# Reading the interface between a minibinder and a Deinococcus kinase-domain protein

The target is a phosphoribulokinase/uridine kinase domain-containing protein from Deinococcus, and the sequence used here may be a single domain of it. The binding site spans an alanine-rich helical stretch and neighbouring strands and loops, with charged residues around them.

Target sequence: MRPVQVVGIGGGSAAGKSTLARRVTARQSGAALLSLDDYFRTDREAGPFTAPDAAGVRHFDLNHPDAVDWSRVHAALEDHRRCGTALLIVEGTFALVSPDLRGRMTLRVFLAAPEDLRLERKAARNLAERGVPPEVTRRNHALSARPGFRQFVAGSAAHADLILNGEEDPDGNARILLERLR

The starting design is a 63-residue minibinder: MLSEFSEKDIEEIAQMGLKEFIKALSRIKEKGREKGVDPSDINEFIFALIEMWIEYQDEKDKQ

The predicted pose of the binder on its target:
Amino acid sequence: MRPVQVVGIGGGSAAGKSTLARRVTARQSGAALLSLDDYFRTDREAGPFTAPDAAGVRHFDLNHPDAVDWSRVHAALEDHRRCGTALLIVEGTFALVSPDLRGRMTLRVFLAAPEDLRLERKAARNLAERGVPPEVTRRNHALSARPGFRQFVAGSAAHADLILNGEEDPDGNARILLERLR
Amino acid sequence: MLSEFSEKDIEEIAQMGLKEFIKALSRIKEKGREKGVDPSDINEFIFALIEMWIEYQDEKDKQ
Repeated sequence: MRPVQVVGIGGGSAAGKSTLARRVTARQSGAALLSLDDYFRTDREAGPFTAPDAAGVRHFDLNHPDAVDWSRVHAALEDHRRCGTALLIVEGTFALVSPDLRGRMTLRVFLAAPEDLRLERKAARNLAERGVPPEVTRRNHALSARPGFRQFVAGSAAHADLILNGEEDPDGNARILLERLR
Repeated sequence: MLSEFSEKDIEEIAQMGLKEFIKALSRIKEKGREKGVDPSDINEFIFALIEMWIEYQDEKDKQ
């Protein structure tokens, strides 16, 4: 049985992780993609929770690593191992935050992008896809996404084998990543 | 390798724009690897630089 190559792509929301992951998988037949966004906990009454908003309400904090159901993530990795997946791309804001997950990676990648660019991209996407007004996205960023990035995500770049700039061409970044696997 | 950086050098790196900062971090990791520096010492140095960079960005955001 062949070992699975596992590539982790961490970085802030809207840094371009999902795009990069898709460009890598498009270049590698038999590659699979696991997005941590699909693995948030459903038992949300247990938290984690944001700080209170202007109305005093606390929300389930998707910008905290405890929001991820890590047992389901590890089960999915094991399923790929048993099924003989040759290359698995794990992408998500917290991909490099978990020591147990990091330890299973062949390559740890952090995709960096400026906060203002990430916020602009996130606001545009939320409006286009969900009709969320940009001011709502900006408020949530200040309440939750920025503190979560600062506390948990930014420092995880120190664990990366490769730091890439999300302002660059995603096809170029994909080629650099694949060269490091060889 | 880490003793090669003065306090002024560290401050200059921490004040870089993101593109230059990424290049600096990558160069530091590569040089440490080439010199056989313990990876954990390299990571601690990188972590400290990231924290300083974030603090600089926070100070700019208050203006």

Binder helix 2 lies against target Ala112 to Pro114 and the strand carrying Ile163 and Asn165. Binder helix 3 covers the target's helical surface from Arg146 to Ala158.

All structures and binding outcomes here come from computational prediction rather than measurement. Each mutant is made from, and compared with, the best design so far, called the parent sequence.

## Along binder helices 2 and 3

How does K19L alter the interaction between binder and target? The predicted interaction is greatly diminished. Binder Lys19, on helix 2, only grazes target Asn165 and Glu168, yet the leucine mutant has no reliable placement on the target. Lost attraction to Glu168 may contribute, but such light contacts do not explain so large an effect.

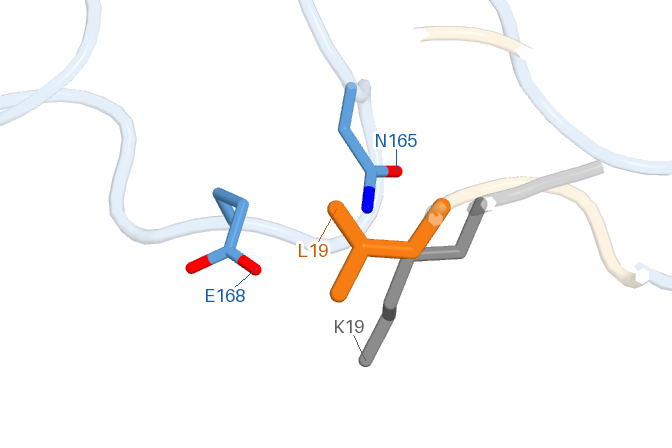
K19L beside target Asn165 and Glu168, with the old side chain in gray, the new one in orange and target residues in blue. Each close-up shows one of several predicted models, with close polar atoms joined by dashes; the text goes by what most predictions agree on, which may be fewer bonds.

What happens when L18P and D61K are made together? Predicted affinity falls steeply, and no convincing complex emerges. In the parent sequence, binder Leu18 rests on target Ala112, Ala113 and Pro114, while binder Asp61 sits near the like-charged target Glu115. Proline could remove packing and disturb helix 2, although this mutant cannot separate the two substitutions.

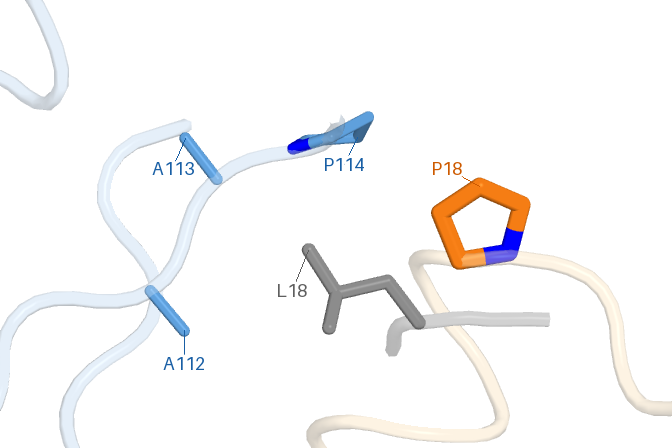
L18P with target Ala112, Ala113 and Pro114.

What is the expected affinity change for N43E? An increase. Binder Asn43, on helix 3, scarcely reaches target Ala158 and His159, whereas glutamate lies against His159 and hydrogen-bonds to it. The longer side chain probably brings a good acceptor within reach of the histidine ring. N43E joins the parent sequence.

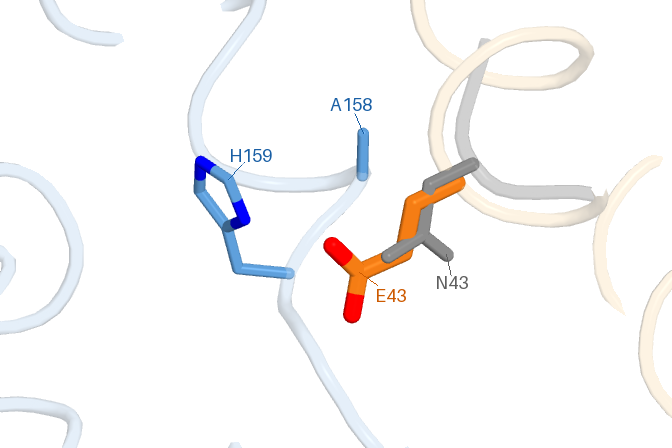
N43E near target Ala158 and His159.

How do I46Y and D58Q, both on helix 3, affect the interaction? The modelled interaction is much weaker, with no dependable binding arrangement. Binder Ile46 normally touches target Ala158, and binder Asp58 forms salt bridges with target Arg146 and Arg150. Tyrosine may crowd the alanine surface, and glutamine gives up the negative charge. Either could account for the loss.

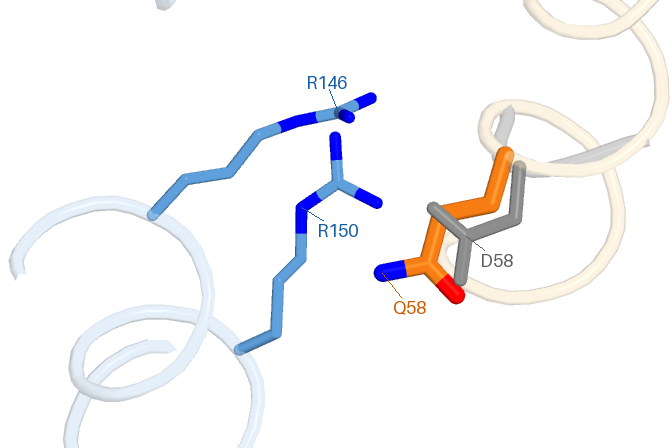
D58Q with target Arg146 and Arg150, the mutant laid onto the earlier design's pose.

Where does I22V take predicted affinity? Sharply down. Binder Ile22, on helix 2, sits against target Ile163 and Asn165, and with valine the binder's position becomes uncertain. Valine is also hydrophobic and branched but is one carbon smaller, which suggests that this contact depends on a close fit.

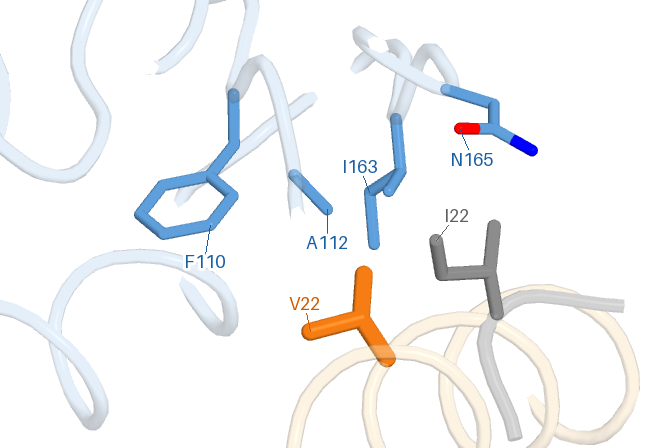
I22V among target Phe110, Ala112, Ile163 and Asn165.

What affinity change is expected from S26N? A large increase. Binder Ser26 only brushes target Ile163, while asparagine presses against it and hydrogen-bonds to its backbone. Binder Lys29 also gains contact with that isoleucine. An amide reaches farther than a serine hydroxyl and likely suits the strand's available backbone groups. S26N is carried forward with N43E.

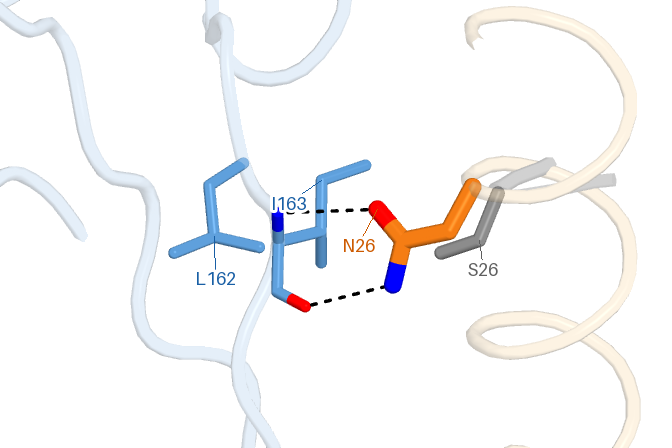
S26N beside target Leu162 and Ile163.

## The target's strands and alanine-rich surface

How does combining L18V with I50S change the interaction? It is predicted to be greatly diminished, and no trustworthy complex results. Binder Leu18 covers target Ala112 to Pro114, and binder Ile50 covers target Ala154 and Ala157. Both replacements are smaller, and serine is polar, so hydrophobic contact may be lost on either helix or both.

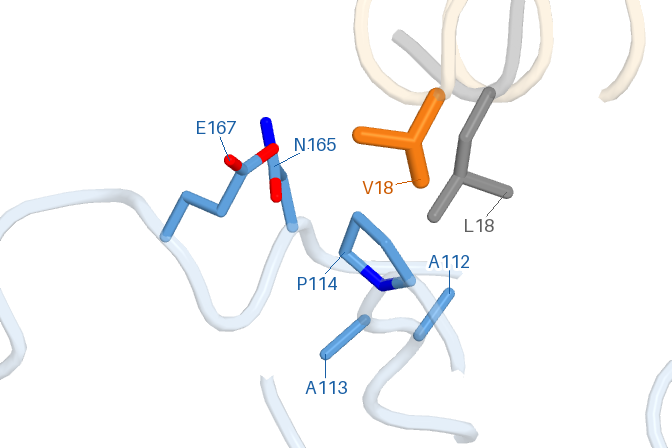
L18V with target Ala112, Ala113, Pro114, Asn165 and Glu167.

How does predicted affinity respond to I22Y? It falls a long way. Binder Ile22 now meets target Ala112, Ile163 and Asn165. Tyrosine keeps the first two and trades Asn165 for target Phe110, while binder Lys29 loses its contact with Ile163. Taken with the valine mutant, this suggests a space suited to isoleucine's size and shape.

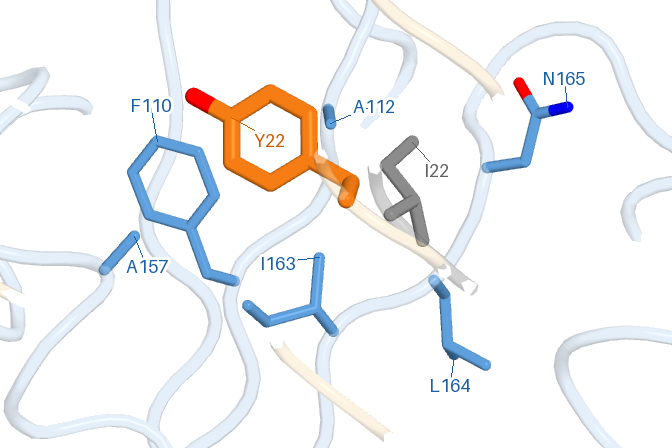
I22Y among target residues including Phe110, Ala112, Ile163 and Asn165.

What is the expected affinity change for F47K? None to speak of. Lysine at binder position 47 lies over target Gly155 and Ala158 just as phenylalanine does, and binder Glu43 picks up contact with Ala158. Lysine's hydrocarbon stem can apparently stand in for the ring over these small residues. The parent sequence keeps Phe47.

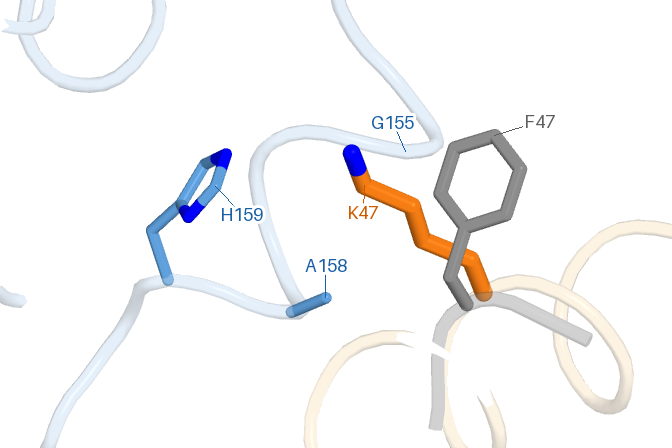
F47K with target Gly155, Ala158 and His159.

What does N26D do to the interaction? The computed interaction is severely weakened. Binder Asn26 touches target Ile163 and hydrogen-bonds to its backbone, but the aspartate mutant cannot be placed with confidence. Aspartate has nearly the same shape, so the likely causes are the lost hydrogen-bond donor and a negative charge beside a hydrophobic strand residue.

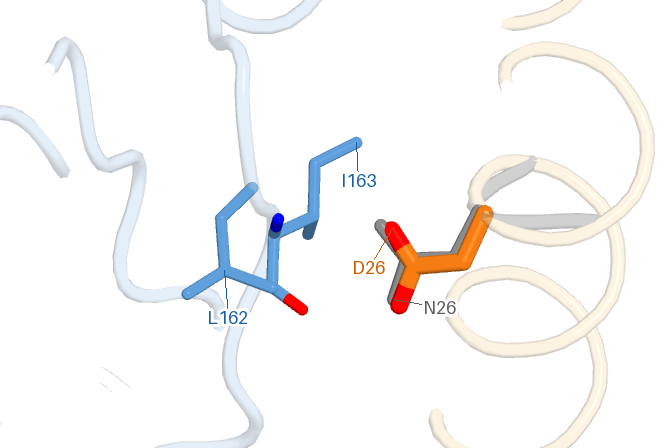
N26D with target Leu162 and Ile163, the mutant superimposed on the earlier design's pose.

## The target's arginines and nonpolar patches

What becomes of predicted affinity with I54E? It holds about steady. Binder Ile54, on helix 3, leans on target Arg150, and glutamate keeps that contact while adding a salt bridge. The cost of drawing charged groups out of water may cancel the attraction. The parent sequence retains Ile54.

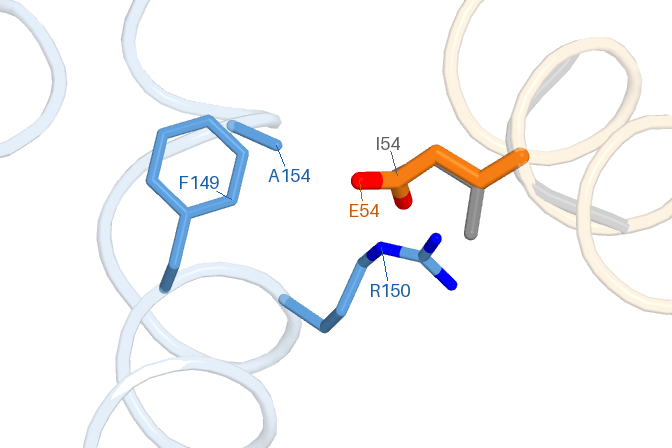
I54E near target Phe149, Arg150 and Ala154.

What affinity change is expected when L18N accompanies D58N? A large decrease. The binder docks differently: its residue 18 leaves target Ala112 to Pro114 to touch Ile163 and hydrogen-bond to that backbone. Its residue 58 exchanges salt bridges with target Arg146 and Arg150 for hydrogen bonds to Asn165 and Glu167. Removing a hydrophobic contact and a charge together may undo the original orientation, though their shares are unknown.

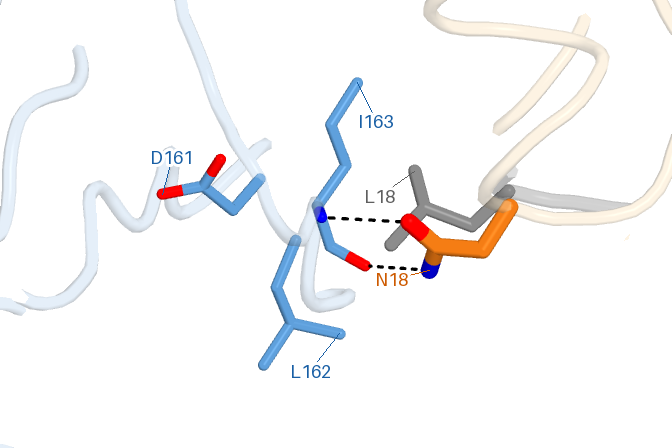
L18N with target Asp161, Leu162 and Ile163, the old binder laid onto the new pose.

How does I50R alter the interaction? The predicted interaction is greatly diminished. Binder Ile50 rests on target Ala154 and Ala157, and arginine leaves the binder without a well-defined placement. Alanine methyl groups offer nothing to a long, charged side chain, so this position probably needs a nonpolar residue, a reading consistent with the earlier mutant containing I50S.

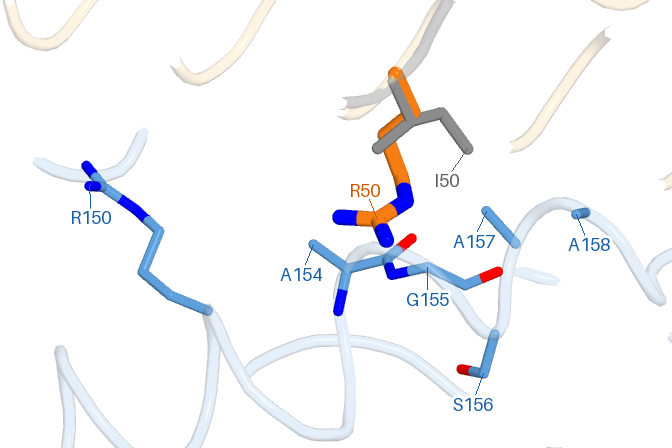
I50R with target Arg150 and Ala154 to Ala158, the mutant overlaid on the earlier design's pose.

What happens when L18F and D61K are made together? Predicted affinity rises. Binder Phe18 keeps leucine's contacts with target Ala112 to Pro114 and extends to Asn165 and Glu167, while binder Ile22 lets go of Asn165. Binder Asp61 at this stage pairs with target Arg146. Lysine instead forms a salt bridge with target Glu115, despite lying near the positive Arg146 and Arg150.

Broader packing and the new charge pair could each help. D61K also appeared with L18P, so it does not guarantee a gain, and neither substitution is tested alone. Both enter the parent sequence.

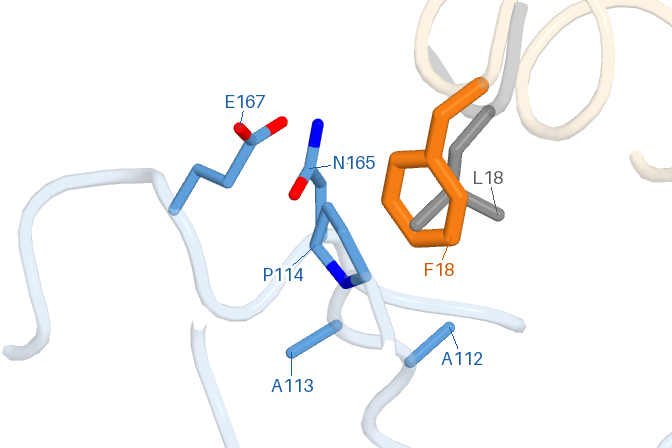
L18F with target Ala112, Ala113, Pro114, Asn165 and Glu167.

What is the expected affinity change for L25F? A decrease. Binder Leu25, on helix 2, touches target Ile163, and phenylalanine also reaches Ala157 and Ala158. Binder Ile22 regains target Asn165 and binder Ile50 gains Ala158, but binder Lys29 loses Ile163. The ring may shift the surrounding fit in a way that the added contacts cannot repay.

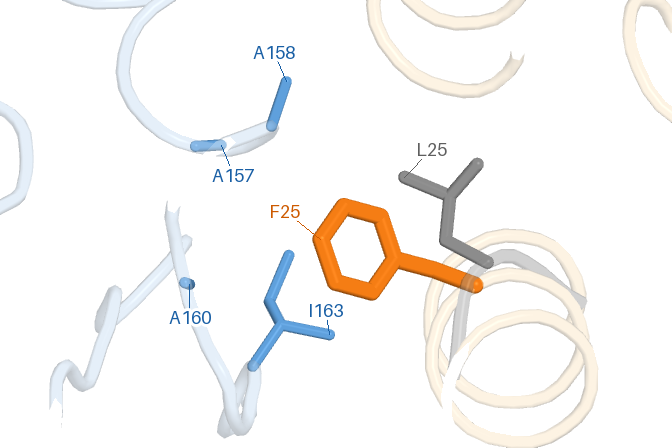
L25F among target Ala157, Ala158, Ala160 and Ile163.

How do F18Y and K29R together affect the interaction? The modelled interaction is far weaker. Binder Tyr18 stays on target Ala112 to Pro114 and hydrogen-bonds to the Ala113 backbone, but loses Asn165 and Glu167, with binder Ile22 regaining Asn165. Binder Arg29 preserves lysine's hydrogen bonds to the backbone of target Ala158 and Ala160, yet lies against Ala160 and Asp161 instead of Ile163. Either change in packing could be responsible.

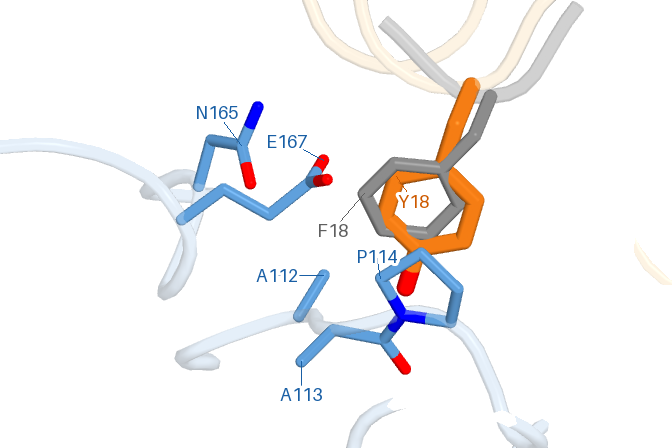
F18Y with target Ala112, Ala113, Pro114, Asn165 and Glu167.

How does predicted affinity respond to E55D? It stays about level. Binder Glu55, on helix 3, has no consistent contact with the target, while aspartate forms a salt bridge with target Arg150. As with I54E, another acid may add little because binder Asp58 already pairs with that arginine. The substitution is not kept.

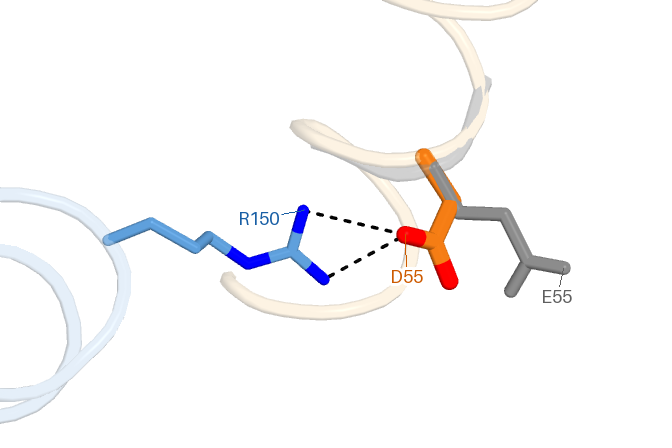
E55D beside target Arg150.

## The interface as a whole

The best design overall carries L18F, S26N, N43E and D61K. It is predicted to bind far better than the starting design, and its interface is modelled with confidence.

Final sequence: MLSEFSEKDIEEIAQMGFKEFIKALNRIKEKGREKGVDPSDIEEFIFALIEMWIEYQDEKKKQ

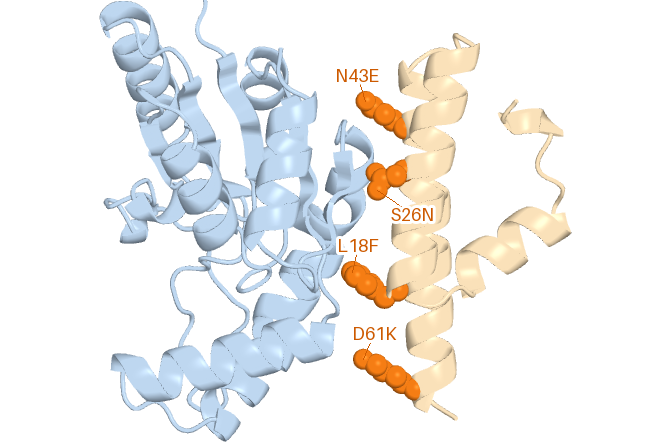
The final complex, with the target in pale blue, the binder in pale orange and side chains that differ from the start as orange spheres.

What, then, does this target want from a binder? On binder helix 2, the predictions favor asparagine at 26, bonded to the backbone of target Ile163, with isoleucine at 22 and leucine at 25 fitted against that same residue. They favor phenylalanine at 18 over the target's Ala112 to Pro114 patch, at least alongside lysine at 61 facing target Glu115. Lysine also appears worth keeping at 19, which pairs with target Glu168 in the final model, and at 29, which bonds to the target backbone but is changed only in a double mutant.

On binder helix 3, the predictions favor glutamate at 43 for target His159 and nonpolar isoleucine at 50 over the alanines. Evidence for isoleucine at 46, and for aspartate at 58 facing the target's arginines, comes only from paired substitutions. Positions 47, 54 and 55 tolerate the replacements tried, with no clear gain from extra salt bridges to target Arg150.

The predictions argue against shrinking or enlarging binder Ile22, and against leucine at 19, an aromatic ring at 25, an acid at 26 or arginine at 50. Overall, they favor closely fitted nonpolar side chains together with polar groups that reach the target's backbone and His159.